Nanobody replacements at the surface of a Rap1a immunity protein

The starting design is a nanobody that rests mainly through CDR1 and CDR2 on a largely helical patch of a Rap1a immunity protein domain-containing protein from Kiloniella. All structures and binding outcomes here are computed, and none comes from an assay.

Target: MFRIFIFGFLLFTSSNSFAGQQLTNKELAQLCNSEDRWYGGLCNGYITGTVESLLEMREQGLIAEAFCFPANTQRGQYIDLIRQSFANKAETQSAFENIVLTLREKYPCE

Starting nanobody: DVQLQASGGGSVQAGGSLRLSCVASQNIDRIYPMGWYRQVPGSQRERVALIFLDITNYAGSVEGRFTISRDNAKNSIYLQMNNLKPEDSAVYYCRADSDGSYWGQGTQVTVSS

Predicted structure:
Amino acid sequence: MFRIFIFGFLLFTSSNSFAGQQLTNKELAQLCNSEDRWYGGLCNGYITGTVESLLEMREQGLIAEAFCFPANTQRGQYIDLIRQSFANKAETQSAFENIVLTLREKYPCE
Amino acid sequence: DVQLQASGGGSVQAGGSLRLSCVASQNIDRIYPMGWYRQVPGSQRERVALIFLDITNYAGSVEGRFTISRDNAKNSIYLQMNNLKPEDSAVYYCRADSDGSYWGQGTQVTVSS
């Protein structure tokens, strides 16, 4: 009984670490606040890539719902929300965590 | 408030090299988007080379000839310009983005045939 629980549970919890360092809120904020279109493109690409990956993983049943967009929510709406979110967040917090928490606050699931 | 000072411009013959330097008034450890732009009289200022963390972007006309680099210990970014062409003649400006966008004064590069 103990050996079965140890193998089953520990094997599923022994996942690999992330390969790279995640962006911080400070790093993403500096991209998003730049007037240069290339930096602005990196900002928008990070935000949309994060959101669309979460939506697809949810659709495939890989993760639980993190937030729930109303019908017809546009990319520009949530991009603008995230671009405005940095003023009240810790600079060392991950940009990914900020995006998820900001979207959950604005677009809660019932 | 970031003050930037660009230097290293000058006159060279086509095929030559120059290295531009841009020194910041404060530590750039926490200023991640930085870059070089250039302007020919009568035209808009154009992107030349940008750096964000370890990610770089080059204008197509300079790719393979110019290299942007960053040295946080010296509060500086650099532009190594190799195989210079007459069309590279312009005023070169450095830029940093933090709580706003900050520009250096320009440094003239003149490439003669």
């Amino acid at each position: 009984m103990f050996r079965i629980f140890i193998f089953g549970f520990l094997l599923f919890t022994s996942s690999n670490s992330f390969a790279g360092q995640q962006l911080t809120n400070k790093e993403l904020a500096q991209l998003c606040n730049s007037e240069d279109r290339w930096y602005g493109g990196l900002c928008n690409g990070y935000i949309t890539g994060t959101v669309e990956s979460l939506l697809e993983m949810r659709e495939q049943g890989l993760i639980a719902e993190a937030f729930c967009f109303p019908a017809n929510t546009q990319r520009g709406q949530y991009i603008d929300l995230i671009r405005q979110s940095f003023a009240n967040k810790a600079e060392t917090q991950s940009a990914f965590e900020n995006i998820v928490l900001t979207l959950r606050e604005k677009y809660p699931c019932e | 408030d970031v003050q930037l000072q660009a230097s290293g411009g000058g006159s060279v013959q086509a095929g030559g090299s120059l290295r531009l330097s841009c020194v910041a008034s404060q530590n750039i450890d926490r200023i991640y988007p930085m870059g070089w732009y250039r302007q020919v009289p009568g035209s808009q200022r154009e992107r030349v080379a940008l750096i964000f963390l370890d990610i770089t972007n080059y204008a197509g006309s300079v790719e393979g000839r110019f290299t942007i680099s960053r040295d946080n210990a010296k509060n500086s970014i650099y532009l190594q310009m190799n195989n210079l062409k007459p069309e590279d003649s312009a005023v070169y400006y450095c830029r940093a983005d933090s709580d706003g966008s900050y520009w250096g004064q320009g440094t003239q590069v003149t490439v003669s045939s």

Numbering runs sequentially along each chain, without an antibody scheme. CDR1 lies against target Lys26, Glu27 and Gln30, while CDR2 covers target Leu23, Leu31, Trp38, Tyr39 and Leu42. Framework Tyr37 hydrogen-bonds to target Asp36, and CDR3 Asp97 to target Ser34. All replacements are in the nanobody, and each design is compared with the reference, the best design so far.

Would P33I with G35R count as affinity maturation? No, predicted affinity erodes sharply. In CDR1, Pro33 rests on target Gln30 and Tyr39, and Gly35 grazes Tyr39. The pair yields no reliable pose, perhaps because arginine cannot fit where glycine sits.

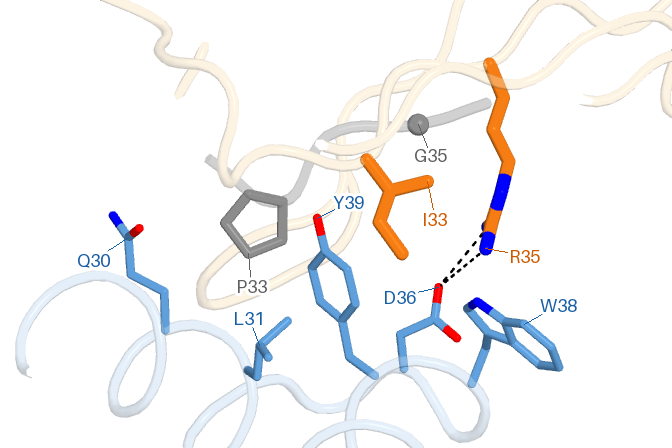
P33I and G35R near target Gln30 and Tyr39, with old side chains gray, new ones orange and target residues blue. Only one of the repeated predictions is pictured each time, with dashes for its possible hydrogen bonds; the text follows the consensus of the predictions, so the two can differ.

Does R30K with D97S improve binding? No, the prediction is a regression, without a dependable pose. Arg30 forms a salt bridge with target Glu91, and Asp97 bonds to target Ser34. Lysine keeps the charge and serine can still hydrogen-bond, but together they appear to be poor substitutes.

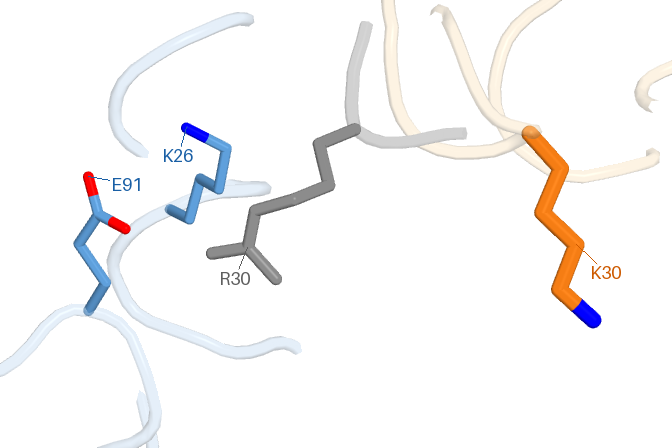
R30K, laid onto the earlier pose, with target Lys26 and Glu91.

Is binding tighter, looser or the same with R30S and L53R? Tighter, as modelled, and this becomes the reference. Ser30 gives up the bridge to target Glu91 but removes a positive charge near target Lys26. In CDR2, Leu53 only leans on target Glu27, whereas Arg53 forms a salt bridge with it, touches target Leu23 and bonds to the backbone of target Gln21 and Gln22. Either replacement could contribute.

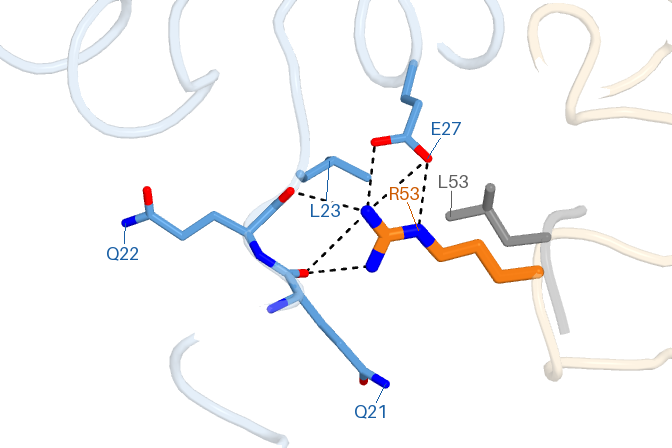
L53R with target Gln21, Gln22, Leu23 and Glu27.

Briefly, what do I51K and D97E do to binding? They improve it in the prediction, and both carry forward. Lys51 keeps isoleucine's backbone bond to target Tyr39. The longer Glu97 still bonds to target Ser34 and now reaches Tyr39, while nanobody Arg47 gains a salt bridge to target Asp36. The credit cannot be divided.

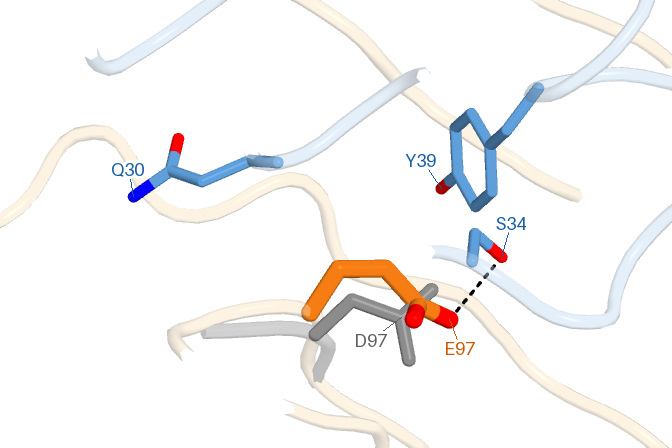
D97E with target Gln30, Ser34 and Tyr39.

Would dropping D29P with N57M mean missing a better binder? No, predicted binding declines steeply, and no trustworthy pose emerges. Proline cannot supply Asp29's salt bridge to target Lys26 and may strain CDR1. Methionine's effect at Asn57's contact with target Trp38 remains unknown.

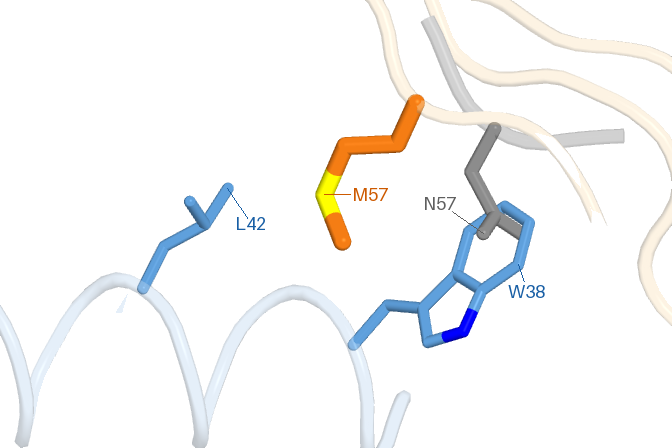
N57M with target Trp38 and Leu42.

Are P33L and R53L together an affinity-maturing change? Yes, computed affinity rises, giving a new reference. Leu33 keeps proline's contacts and adds hydrophobic target Leu31, and Ser30 gains a hydrogen bond to target Lys26. Position 53 loses its salt bridge and hydrogen bonds, so Leu33 is the likelier source of the gain.

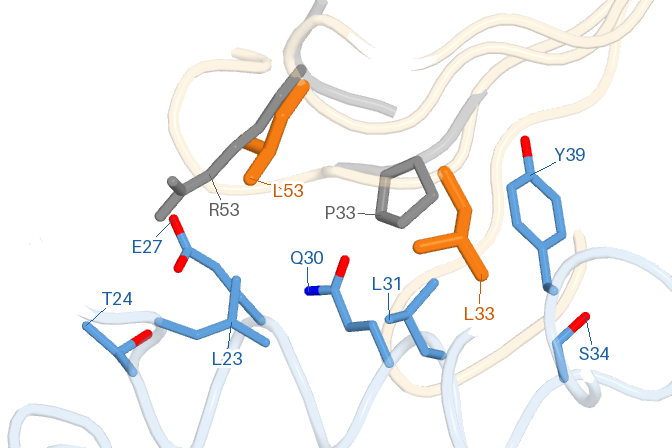
P33L and R53L near target Glu27, Leu31 and Tyr39.

Is Y32D with I55V an improvement? No, it is a predicted regression. In CDR1, Tyr32 lies across target Lys26, Glu27 and Gln30. Aspartate gains a salt bridge to Lys26 and a hydrogen bond to Gln30, but covers less surface and probably repels Glu27. Val55 still touches target Trp38.

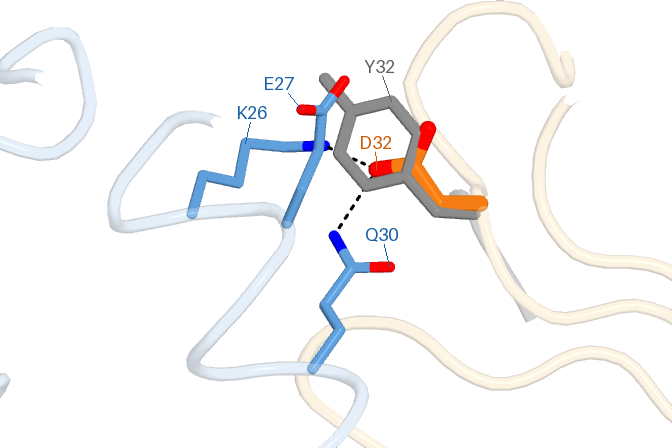
Y32D with target Lys26, Glu27 and Gln30.

What is the verdict on Y32F with I55L? Tighter predicted binding, and both join the reference. Phe32 keeps tyrosine's contacts, suggesting the hydroxyl is dispensable. Leu55 reaches target Leu42 as well as Trp38, and Phe52 gains Trp38. Fuller hydrophobic packing may outweigh the loss of Tyr37's bond to target Asp36.

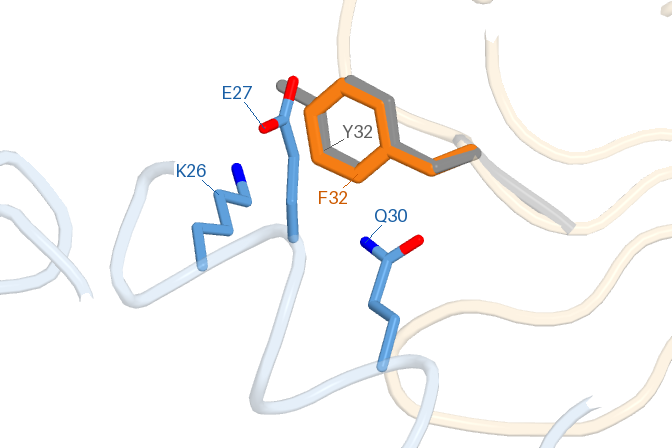
Y32F with target Lys26, Glu27 and Gln30.

How do L53G and L55F affect binding? They severely impair it in the model, leaving no convincing pose. Glycine removes the side chain touching target Glu27 and may loosen CDR2, while phenylalanine may crowd target Trp38 and Leu42.

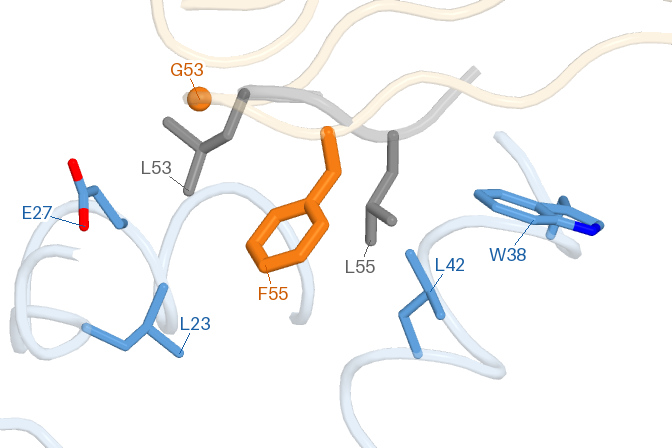
L53G and L55F with target Leu23, Glu27, Trp38 and Leu42.

Would leaving out S30R with E97D overlook a better binder? No, predicted binding falls greatly, and the pose is uncertain. Arginine could again repel target Lys26, and aspartate has less reach toward target Ser34. Both residues belong to the starting design, so their effect seems to depend on their surroundings.

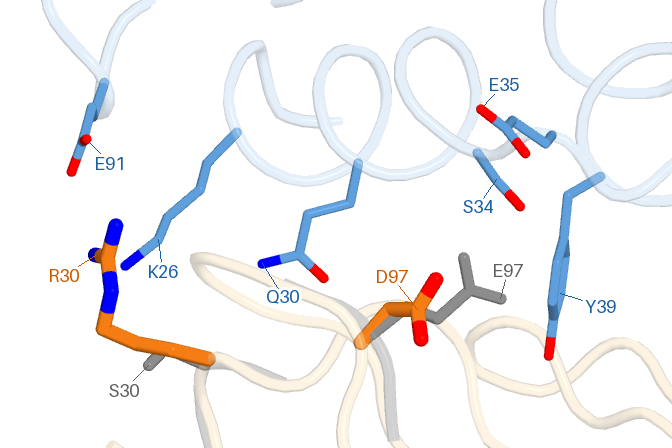
S30R and E97D, laid onto the earlier pose, near target Lys26, Gln30 and Ser34.

Does L50I with L53Y mature affinity? No, modelled affinity erodes heavily, with no reliable placement. Leu50 fits against target Trp38 and Tyr39, where isoleucine's earlier branching may be awkward. A rigid ring at 53 may also fit poorly beside target Glu27.

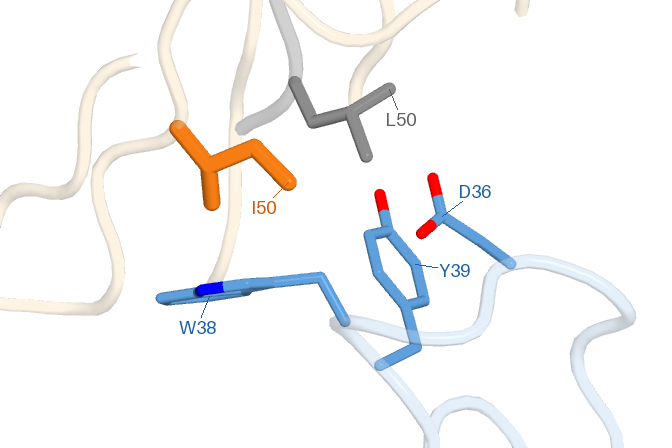
L50I with target Asp36, Trp38 and Tyr39.

Does K51Y with F52M represent an improvement? No, a large regression is predicted, and the pose is unresolved. Phe52 spans target Leu23, Glu27, Leu31, Trp38, Tyr39 and Leu42, a surface that flexible methionine may fill poorly. Tyr51 could also disturb the backbone bond to target Tyr39.

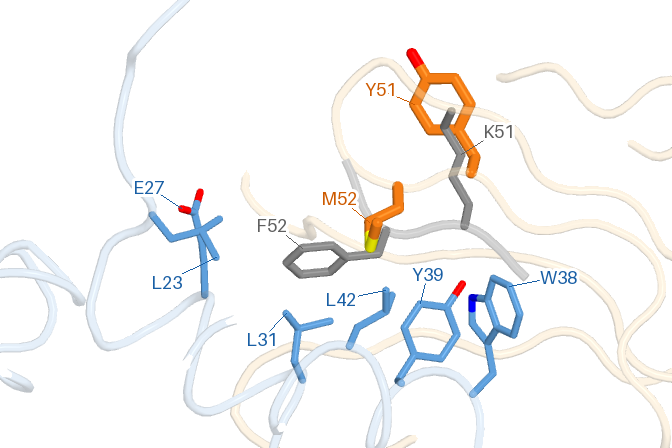
K51Y and F52M near target Leu31, Trp38, Tyr39 and Leu42.

Tighter, looser or unchanged with I31A and T56A? Looser, by prediction. Ile31 and Thr56 hardly reach the target. Ala31 now meets target Lys26 and Glu27, but Phe32 loses both, and Ser30 loses its backbone bond to target Gln30. Despite new polar contacts from Asp29 and Ser30, this suggests an unhelpful shift in CDR1.

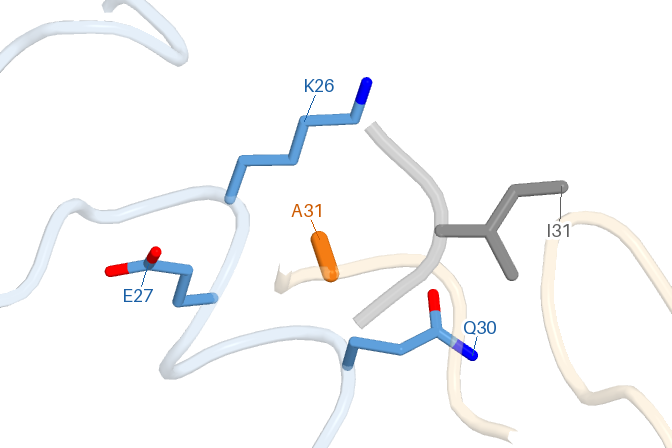
I31A with target Lys26, Glu27 and Gln30.

In short, what do F32S and L55Y do? They impair computed binding. Ser32 adds a hydrogen bond to target Gln30 but gives up the ring's packing along that helix. Tyr55 keeps target Trp38 and loses Leu42. Either loss could explain the decline.

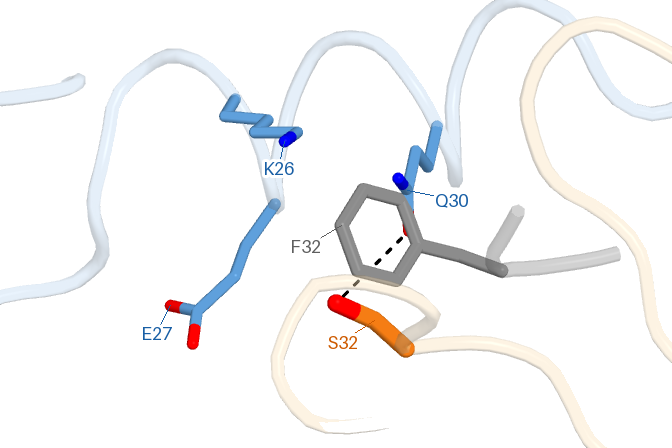
F32S with target Lys26, Glu27 and Gln30.

Would skipping L53R alone mean missing a better binder? Yes, it is predicted to bind better and becomes the reference. Arginine restores the salt bridge to target Glu27, the contact with Leu23 and the bonds to the Gln21 and Gln22 backbone. Nanobody Tyr37 also regains target Asp36. This isolates arginine's benefit and supports crediting Leu33 for the earlier gain with P33L and R53L.

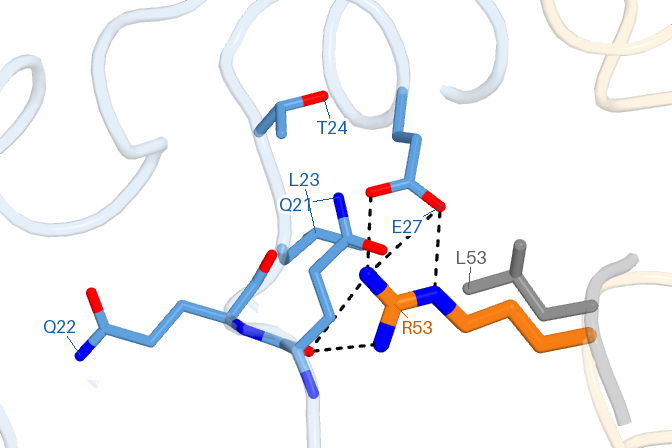
L53R with target Gln21, Gln22, Leu23, Thr24 and Glu27.

Would F32Y with L33S be considered affinity-maturing? No, expected affinity drops sharply. Tyr32 matches phenylalanine's contacts, but Ser33 loses target Gln30 and Leu31, keeping only Tyr39, and Phe52 loses target Leu42. The small, polar serine is the likelier cause.

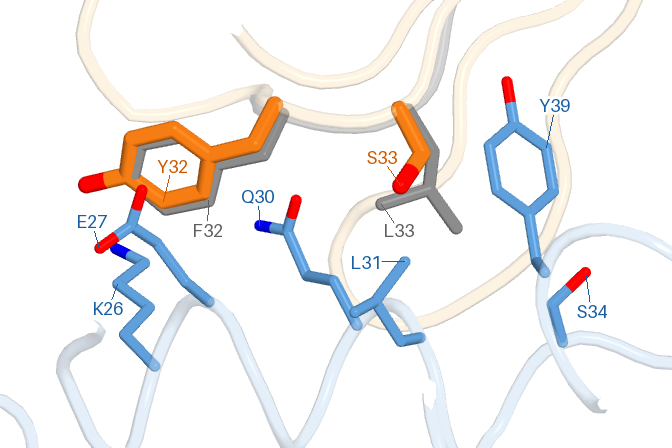
F32Y and L33S near target Gln30, Leu31 and Tyr39.

Do L50A and L55P improve binding? No, the model shows a regression. Ala50 still touches target Trp38 and Tyr39, though with a smaller side chain, and Pro55 loses target Leu42. Phe52 gains target Tyr39, which apparently does not compensate.

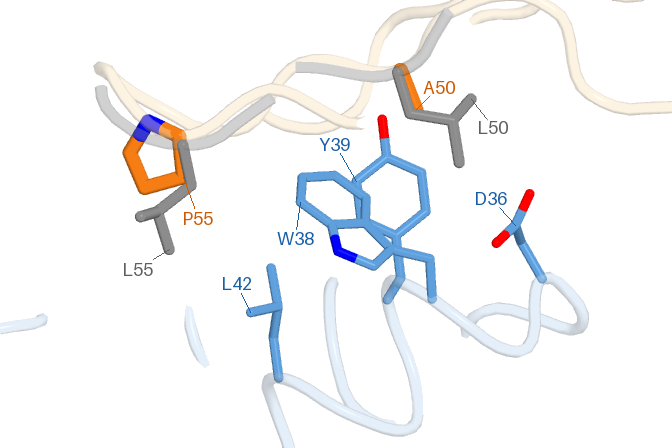
L50A and L55P with target Asp36, Trp38, Tyr39 and Leu42.

The best design overall carries R30S, Y32F, P33L, I51K, L53R, I55L and D97E. It is predicted to bind far better than the start, with a confidently modelled interface.

Final nanobody: DVQLQASGGGSVQAGGSLRLSCVASQNIDSIFLMGWYRQVPGSQRERVALKFRDLTNYAGSVEGRFTISRDNAKNSIYLQMNNLKPEDSAVYYCRAESDGSYWGQGTQVTVSS

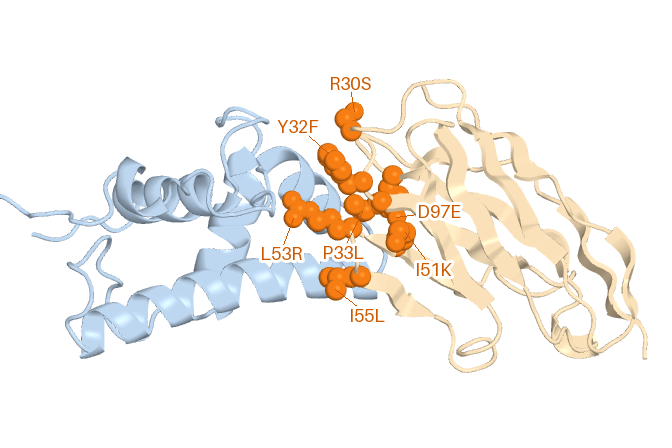
The final complex, with the target pale blue, the nanobody pale orange and side chains that differ from the start as orange spheres.

The predictions favor close hydrophobic packing around target Leu31, Trp38, Tyr39 and Leu42, supplied by nanobody Phe52 and leucines at 33, 50 and 55. They also favor an aromatic ring at 32 across target Lys26, Glu27 and Gln30. At the edges, the best-supported choice is Arg53, pairing with target Glu27 and the nearby loop backbone. Small, neutral Ser30 beside target Lys26 and Glu97 reaching target Ser34 complete the preferred set, along with backbone bonds from 34 and 51 to target Tyr39.

The predictions discourage small polar residues at 32 or 33, shrinking the hydrophobic side chains, rings at 55 and bulk at Gly35. Those warnings come from paired replacements, so each individual attribution remains tentative.